Researcher: Which surface does this 66-residue minibinder cover on large ribosomal subunit protein bL25 from Campylobacter jejuni subsp. doylei?

The target sequence is MLEGIVRESIGRKAAKALKRDGYLIANIYGKGLENINAAFKVNEFIKEVRKKTTLIFDVKVGSQTLSVVVVDYQKDPVTAELKHVDLKVAQKGVISKYMVPVKITGTAIGLKNKGVLIQSKRRLKVKCAAENLPNFFELDVSKLDVGDALLVRDIVVPAGVTMIDADRVAVVGVEKAR

The starting binder is GIYDKPVGAQVDIAAFLYTMIMNGMDSPEKRKELKEFIRYLIEKATNPEDLKELREMLEEVERMDQ

In silico complex, binder last:
């Protein structure tokens, strides 16, 4: 289980000192919860999260154990080091909003017809309790030719999950390469 | 910077970035940067398990940019 600390000092100087000491700054938030300003040893965070096939993982911060998902991260543009992550608490039995990645499967017919596959939505917004959160949605593009697209309504949504993105929104299509 | 770390630690970072992209925190710029980093690491890494992992990640990200 990944362990982090609750930050006592907030601000640019305190953050710079932590990053110098090998810490990644984290904001932890959730529905009905106060935000936690936390930090993790960057190498431990990376090792815990790398190659996970699940969105949710557990962290211990102070006296609390929390199940979280990574919402976003920031890198230093010069050093390429991880600076900050945003973690959302995934609460059992509590309906909340999550972003779920869309995985593309198959090889589109349109690629043979001078097309390129353009995925315009990499994640989709859903409402569900933590126990019902899918790790990804799949879309098979095998039948797409140049000019074809798949929409949000084409995604199979599992039980306990409500799709928030509108049915008509394009997720992936094949456009003519030029 | 990350380039000053042992190669194994850099592979860990590449795998983390790959996971973020697979989880939808993705952009053409992120994919480009990751591919360049992986190609660099393939030339530096000597651990066969790391090389296998690096090549698999590169193949998948390249497929995303078809």
């Amino acid at each position: 289980m990944l362990e982090g600390i609750v930050r006592e000092s907030i601000g640019r100087k305190a953050a710079k000192a932590l990053k110098r000491d090998g810490y990644l700054i984290a904001n932890i938030y959730g529905k009905g919860l106060e935000n936690i300003n936390a930090a993790f040893k960057v190498n431990e965070f990376i090792k815990e999260v790398r190659k996970k096939t699940t969105l949710i993982f557990d962290v211990k911060v102070g006296s609390q154990t929390l199940s979280v998902v990574v919402v976003d991260y920031q890198k230093d543009p010069v050093t390429a080091e991880l600076k900050h992550v945003d973690l959302k608490v995934a609460q059992k039995g509590v309906i909340s909003k999550y972003m779920v990645p869309v995985k593309i499967t198959g090889t589109a017919i349109g690629l043979k017809n001078k097309g390129v596959l353009i995925q315009s939505k990499r994640r989709l917004k859903v409402k569900c309790a933590a126990e019902n959160l899918p790790n990804f949605f799949e879309l098979d593009v095998s039948k797409l030719d140049v000019g074809d697209a798949l929409l949000v309504r084409d995604i199979v949504v599992p039980a306990g999950v409500t799709m928030i993105d509108a049915d008509r929104v394009a997720v992936v299509g094949v456009e003519k390469a030029r | 910077g990350i380039y000053d770390k042992p190669v194994g630690a850099q592979v860990d970072i590449a795998a983390f970035l790959y996971t973020m992209i697979m989880n939808g925190m993705d952009s053409p710029e992120k994919r480009k940067e990751l591919k360049e980093f992986i190609r660099y690491l393939i030339e530096k890494a000597t651990n066969p398990e790391d090389l296998k992992e690096l090549r698999e990640m590169l193949e998948e990200v390249e497929r995303m940019d078809q």

Modeller: It covers a target helix and neighbouring strands and loops, where nonpolar and aromatic residues, including Phe45, Ile46, Val49, Val70, Tyr73 and Leu82, lie beside basic Arg50, Lys51 and Lys75. The binder's first helix supplies most of the contact. All structures and binding effects here are computed, and none is measured.

Researcher: Taking that binder as the template, what does Val11Tyr do?

Modeller: It is predicted to be severely damaging. On the first helix, valine only grazes target Arg50, whereas tyrosine lies against it and forms a hydrogen bond. However, binder Asp12 loses its salt bridge to that arginine, suggesting that the ring displaces a more useful partner. Valine stays.

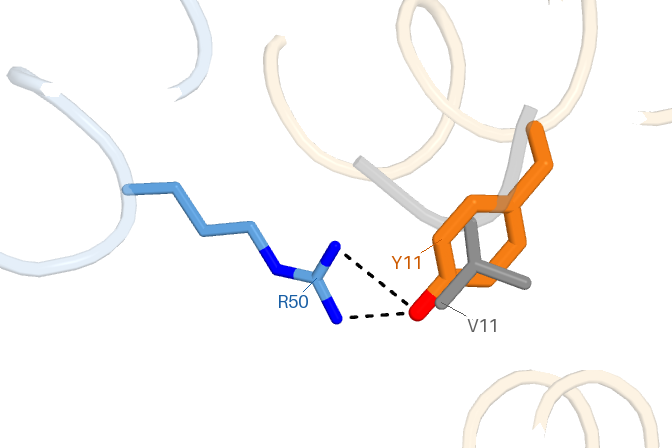
Val11Tyr beside target Arg50, with the old side chain gray, the new one orange and the target blue. Each close-up shows one of several predicted models, with close polar atoms joined by dashes; a bond that most other predictions lack is treated as absent in the text.

Researcher: What about Leu17Phe, further along that helix?

Modeller: This mutation is predicted to be beneficial, and it enters the template. Both side chains rest against target Tyr73 and Lys75, so the partners alone don't explain the gain. A broad ring may fit better against the tyrosine and the lysine's hydrocarbon stem.

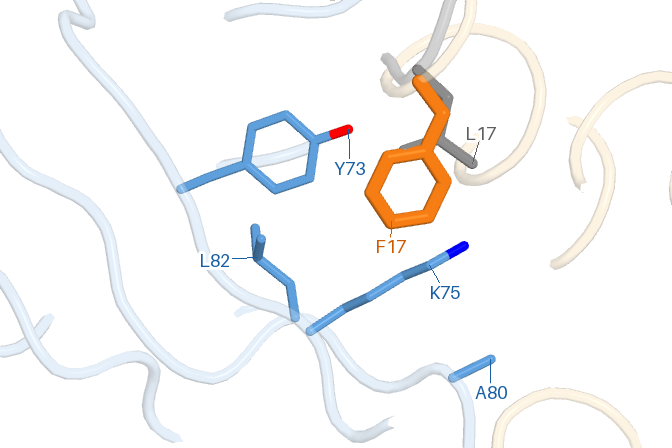
Leu17Phe with target Tyr73, Lys75, Ala80 and Leu82.

Researcher: And Glu53Tyr, in the third helix?

Modeller: It is predicted to be strongly deleterious and is dropped. Glutamate forms a salt bridge with target Arg50, which uncharged tyrosine cannot replace. That may contribute, but the mutant cannot be placed reliably on the target, so its contacts are unknown.

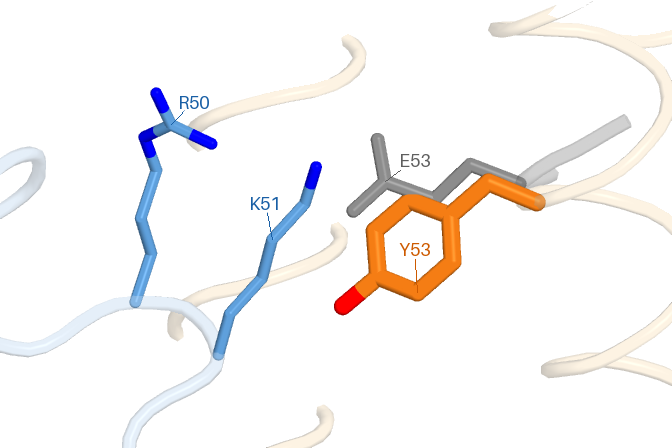
Glu53Tyr with target Arg50 and Lys51.

Researcher: How does Phe16Met fare, in the first helix?

Modeller: The swap is predicted to be highly damaging, so phenylalanine remains. Its ring sits among target Phe45, Ile46, Val49 and Leu82. Methionine reaches all of these and Arg50 too, but a flexible chain probably fills this hydrophobic patch less well than a rigid ring. Binder Ile2 also loses its backbone hydrogen bond with target Thr79.

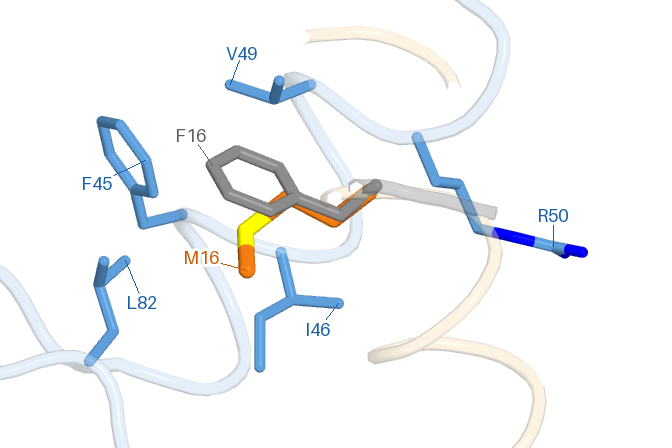
Phe16Met among target Phe45, Ile46, Val49, Arg50 and Leu82.

Researcher: What happens with Asn23Gly, near that helix's end?

Modeller: It is predicted to be severely deleterious. Asparagine leans on target Leu55, while the glycine variant has no dependable bound arrangement. Removing the side chain could both cost that contact and loosen the helix. The template keeps asparagine.

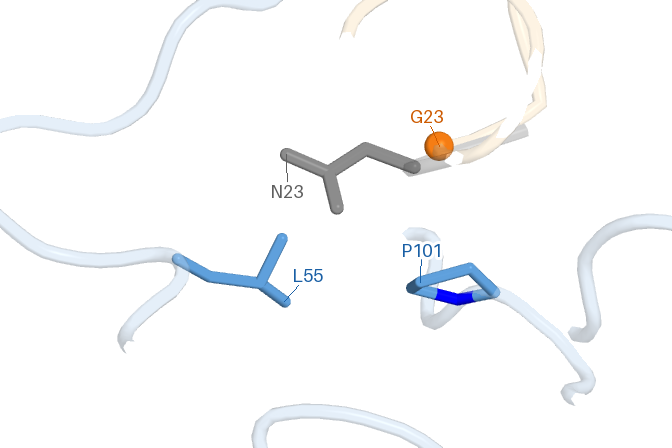
Asn23Gly with target Leu55 and Pro101.

Researcher: And Ile2Leu, in the binder's opening loop?

Modeller: That is predicted to be damaging and is left out. Isoleucine contacts target Ala80 and Glu81 while its backbone hydrogen-bonds to that of Thr79. Leucine merely brushes Thr79. Isoleucine's branching close to the backbone may favor the extended shape this pairing needs.

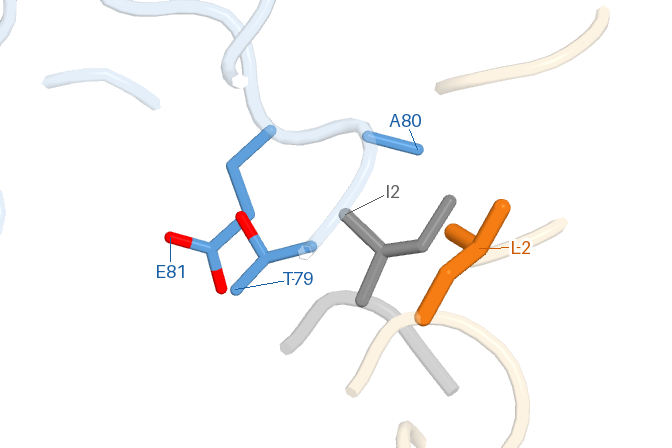
Ile2Leu with target Thr79, Ala80 and Glu81.

Researcher: What does the Glu53Asp round give?

Modeller: This mutation is predicted to be neutral, and the template retains glutamate. The shorter acid trades a salt bridge with target Arg50 for one with Lys51. Together with the tyrosine result, this suggests that negative charge matters more here than the exact partner.

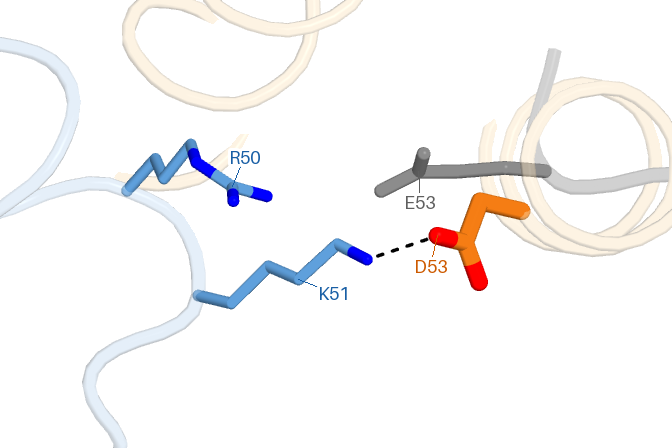
Glu53Asp with target Arg50 and Lys51.

Researcher: How about Gly1Lys/Ala15Gln/Asn23Leu together?

Modeller: The combination is predicted to be very damaging and is discarded. The binder sits differently. Its Lys1 forms a salt bridge with target Asp145, whereas glycine skims target Thr79 and Glu81. Binder positions 15 and 23 lose their respective contacts with target Arg50 and Leu55 and find no stable replacements. No single mutation can be blamed.

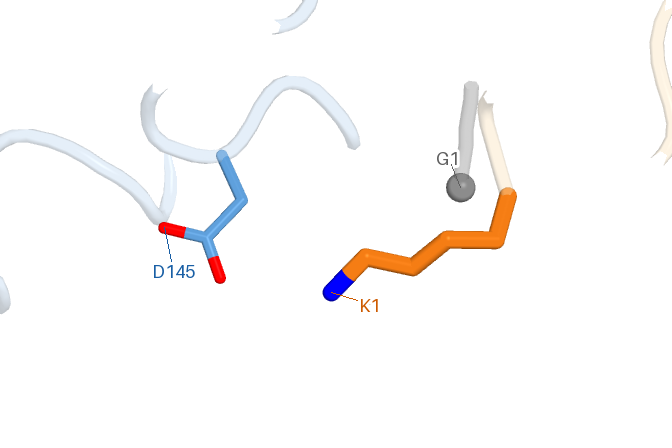
Gly1Lys with target Asp145, the old binder superimposed on the new pose.

Researcher: And Gly1Ser alone?

Modeller: Serine is predicted to be advantageous and joins the template. Where glycine makes only glancing contact, serine settles against target Thr79 and makes a backbone hydrogen bond to Glu81. A small, less flexible residue plausibly steadies the binder's tip against this target loop.

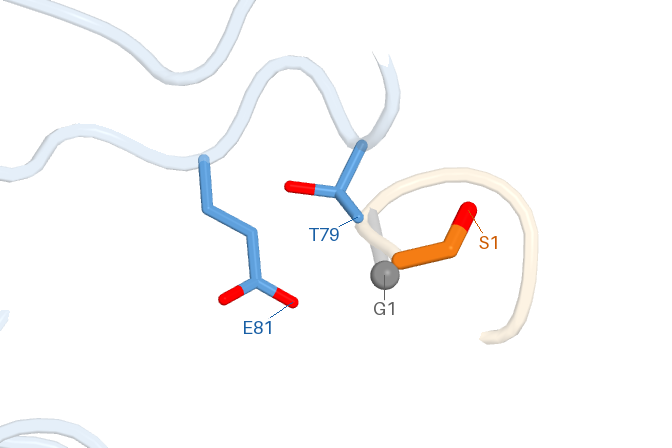
Gly1Ser with target Thr79 and Glu81.

Researcher: What follows from Ser1Tyr/Lys5Leu/Arg63Trp?

Modeller: This set is predicted to be strongly deleterious, leaving the template unchanged. Binder Tyr1 still touches target Thr79 but lacks the hydrogen bond to Glu81. Binder position 5 loses a faint contact with target Asn43, while Trp63, on the third helix, lies against target Ile104 and Thr105, where arginine scarcely reaches Ile104. Binder Ile2 also loses its backbone pairing. A loosened opening loop may outweigh the added packing, though the individual effects cannot be separated.

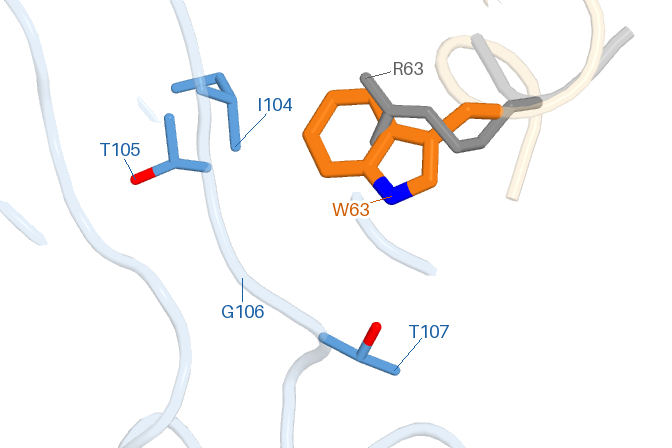
Arg63Trp with target Ile104, Thr105, Gly106 and Thr107.

Researcher: What about Ile13Leu/Ala15Gly/Asn23Gln, all in the first helix?

Modeller: Together they are predicted to be beneficial, and all three enter the template. Binder Leu13 meets target Ile46 more fully than isoleucine does, while Gly15 gives up most of alanine's contact with target Arg50. Binder Gln23 keeps touching target Leu55 and adds a hydrogen bond to the backbone of Thr54, perhaps through its longer reach. Binder Asp12 also gains a backbone hydrogen bond to target Arg50. The credit belongs to the set.

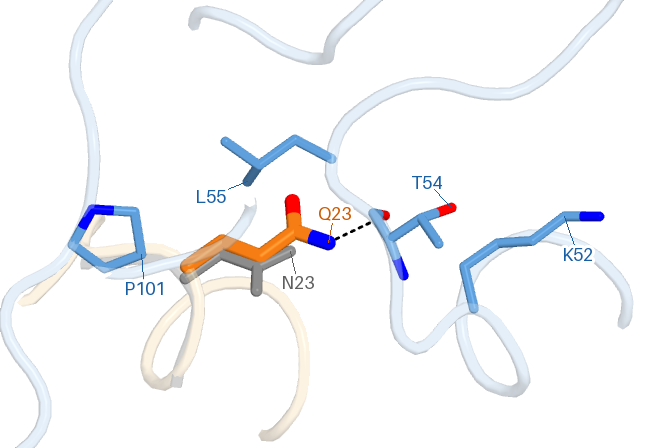
Asn23Gln with target Lys52, Thr54, Leu55 and Pro101.

Researcher: How does Phe17Asp/Gln23Ser/Lys30Phe compare?

Modeller: It is predicted to be severely damaging and is not kept. In the template, Phe17 meets target Tyr73 and Lys75, Gln23 meets target Thr54 and Leu55, and the second helix's Lys30 grazes target Tyr73. The variant's placement is too uncertain to assign contacts. Losing the ring at 17 and the reach at 23 are plausible causes, but neither is isolated.

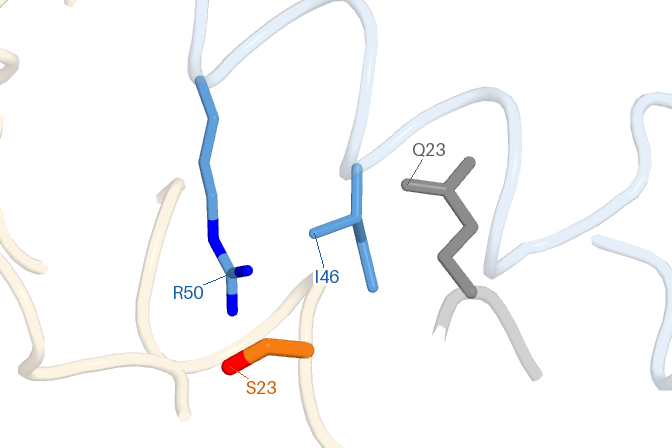
Gln23Ser with target Ile46 and Arg50, the old binder superimposed on the new pose.

Researcher: What does Asp12Asn do in the first helix?

Modeller: The amide is predicted to be deleterious, so aspartate stays. Asparagine preserves the packing against target Lys47 and Arg50 and the backbone hydrogen bond, but loses the salt bridge to Arg50. Since the side chains are similar in size, charge is the likely difference.

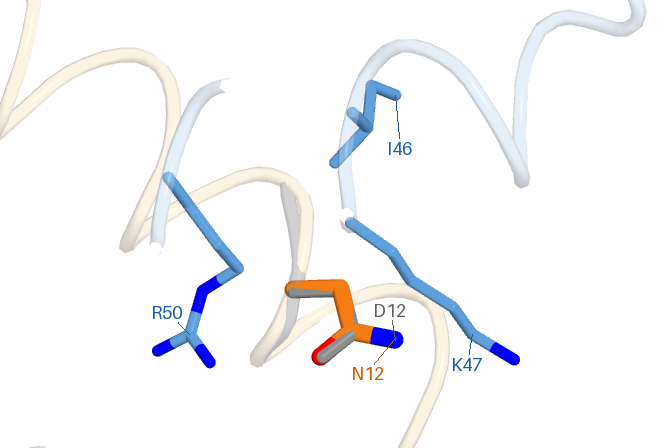
Asp12Asn with target Ile46, Lys47 and Arg50.

Researcher: And Gln23Gly?

Modeller: Glycine is predicted to be damaging, and glutamine remains. The contacts with target Thr54 and Leu55 give way to light touches on Pro101 and Arg123. Binder Asp12 also loses its packing and backbone hydrogen bond with target Arg50, and binder Met20 leaves target Val70. Both glycine rounds at this position suggest that a side chain here helps seat the helix.

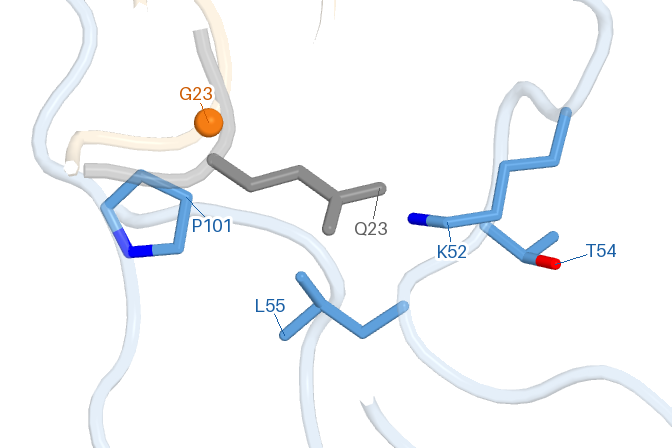
Gln23Gly with target Lys52, Thr54, Leu55 and Pro101.

Researcher: Which design is best overall?

Modeller: The template carrying Gly1Ser/Ile13Leu/Ala15Gly/Leu17Phe/Asn23Gln. Relative to the start, these mutations together are predicted to be highly advantageous, and the interface is modelled with confidence.

Its sequence is SIYDKPVGAQVDLAGFFYTMIMQGMDSPEKRKELKEFIRYLIEKATNPEDLKELREMLEEVERMDQ

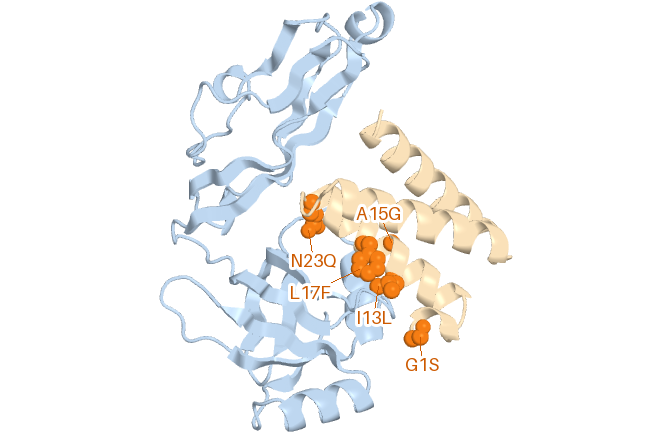
The final complex, with the target pale blue, the binder pale orange and side chains that differ from the start as orange spheres.

Researcher: What does this target want from a binder?

Modeller: The predictions favor a helix with phenylalanines at 16 and 17, one in the hydrophobic patch around target Phe45 and the other against target Tyr73 and Lys75. Binder Leu13, Met20 and Met25 extend that nonpolar face, though their separate contributions are untested. Acids at binder positions 12 and 53 suit target Arg50 and its basic neighbours, and an amide at 23 suits the target's Thr54 and Leu55 loop. Serine then isoleucine at the binder's tip are favored against target Thr79 to Glu81.

The predictions argue against tyrosine at binder position 11 or 53, methionine at 16, glycine at 23, leucine at 2 and loss of the charge at 12. They also caution against adding contacts at the expense of existing salt bridges and backbone hydrogen bonds.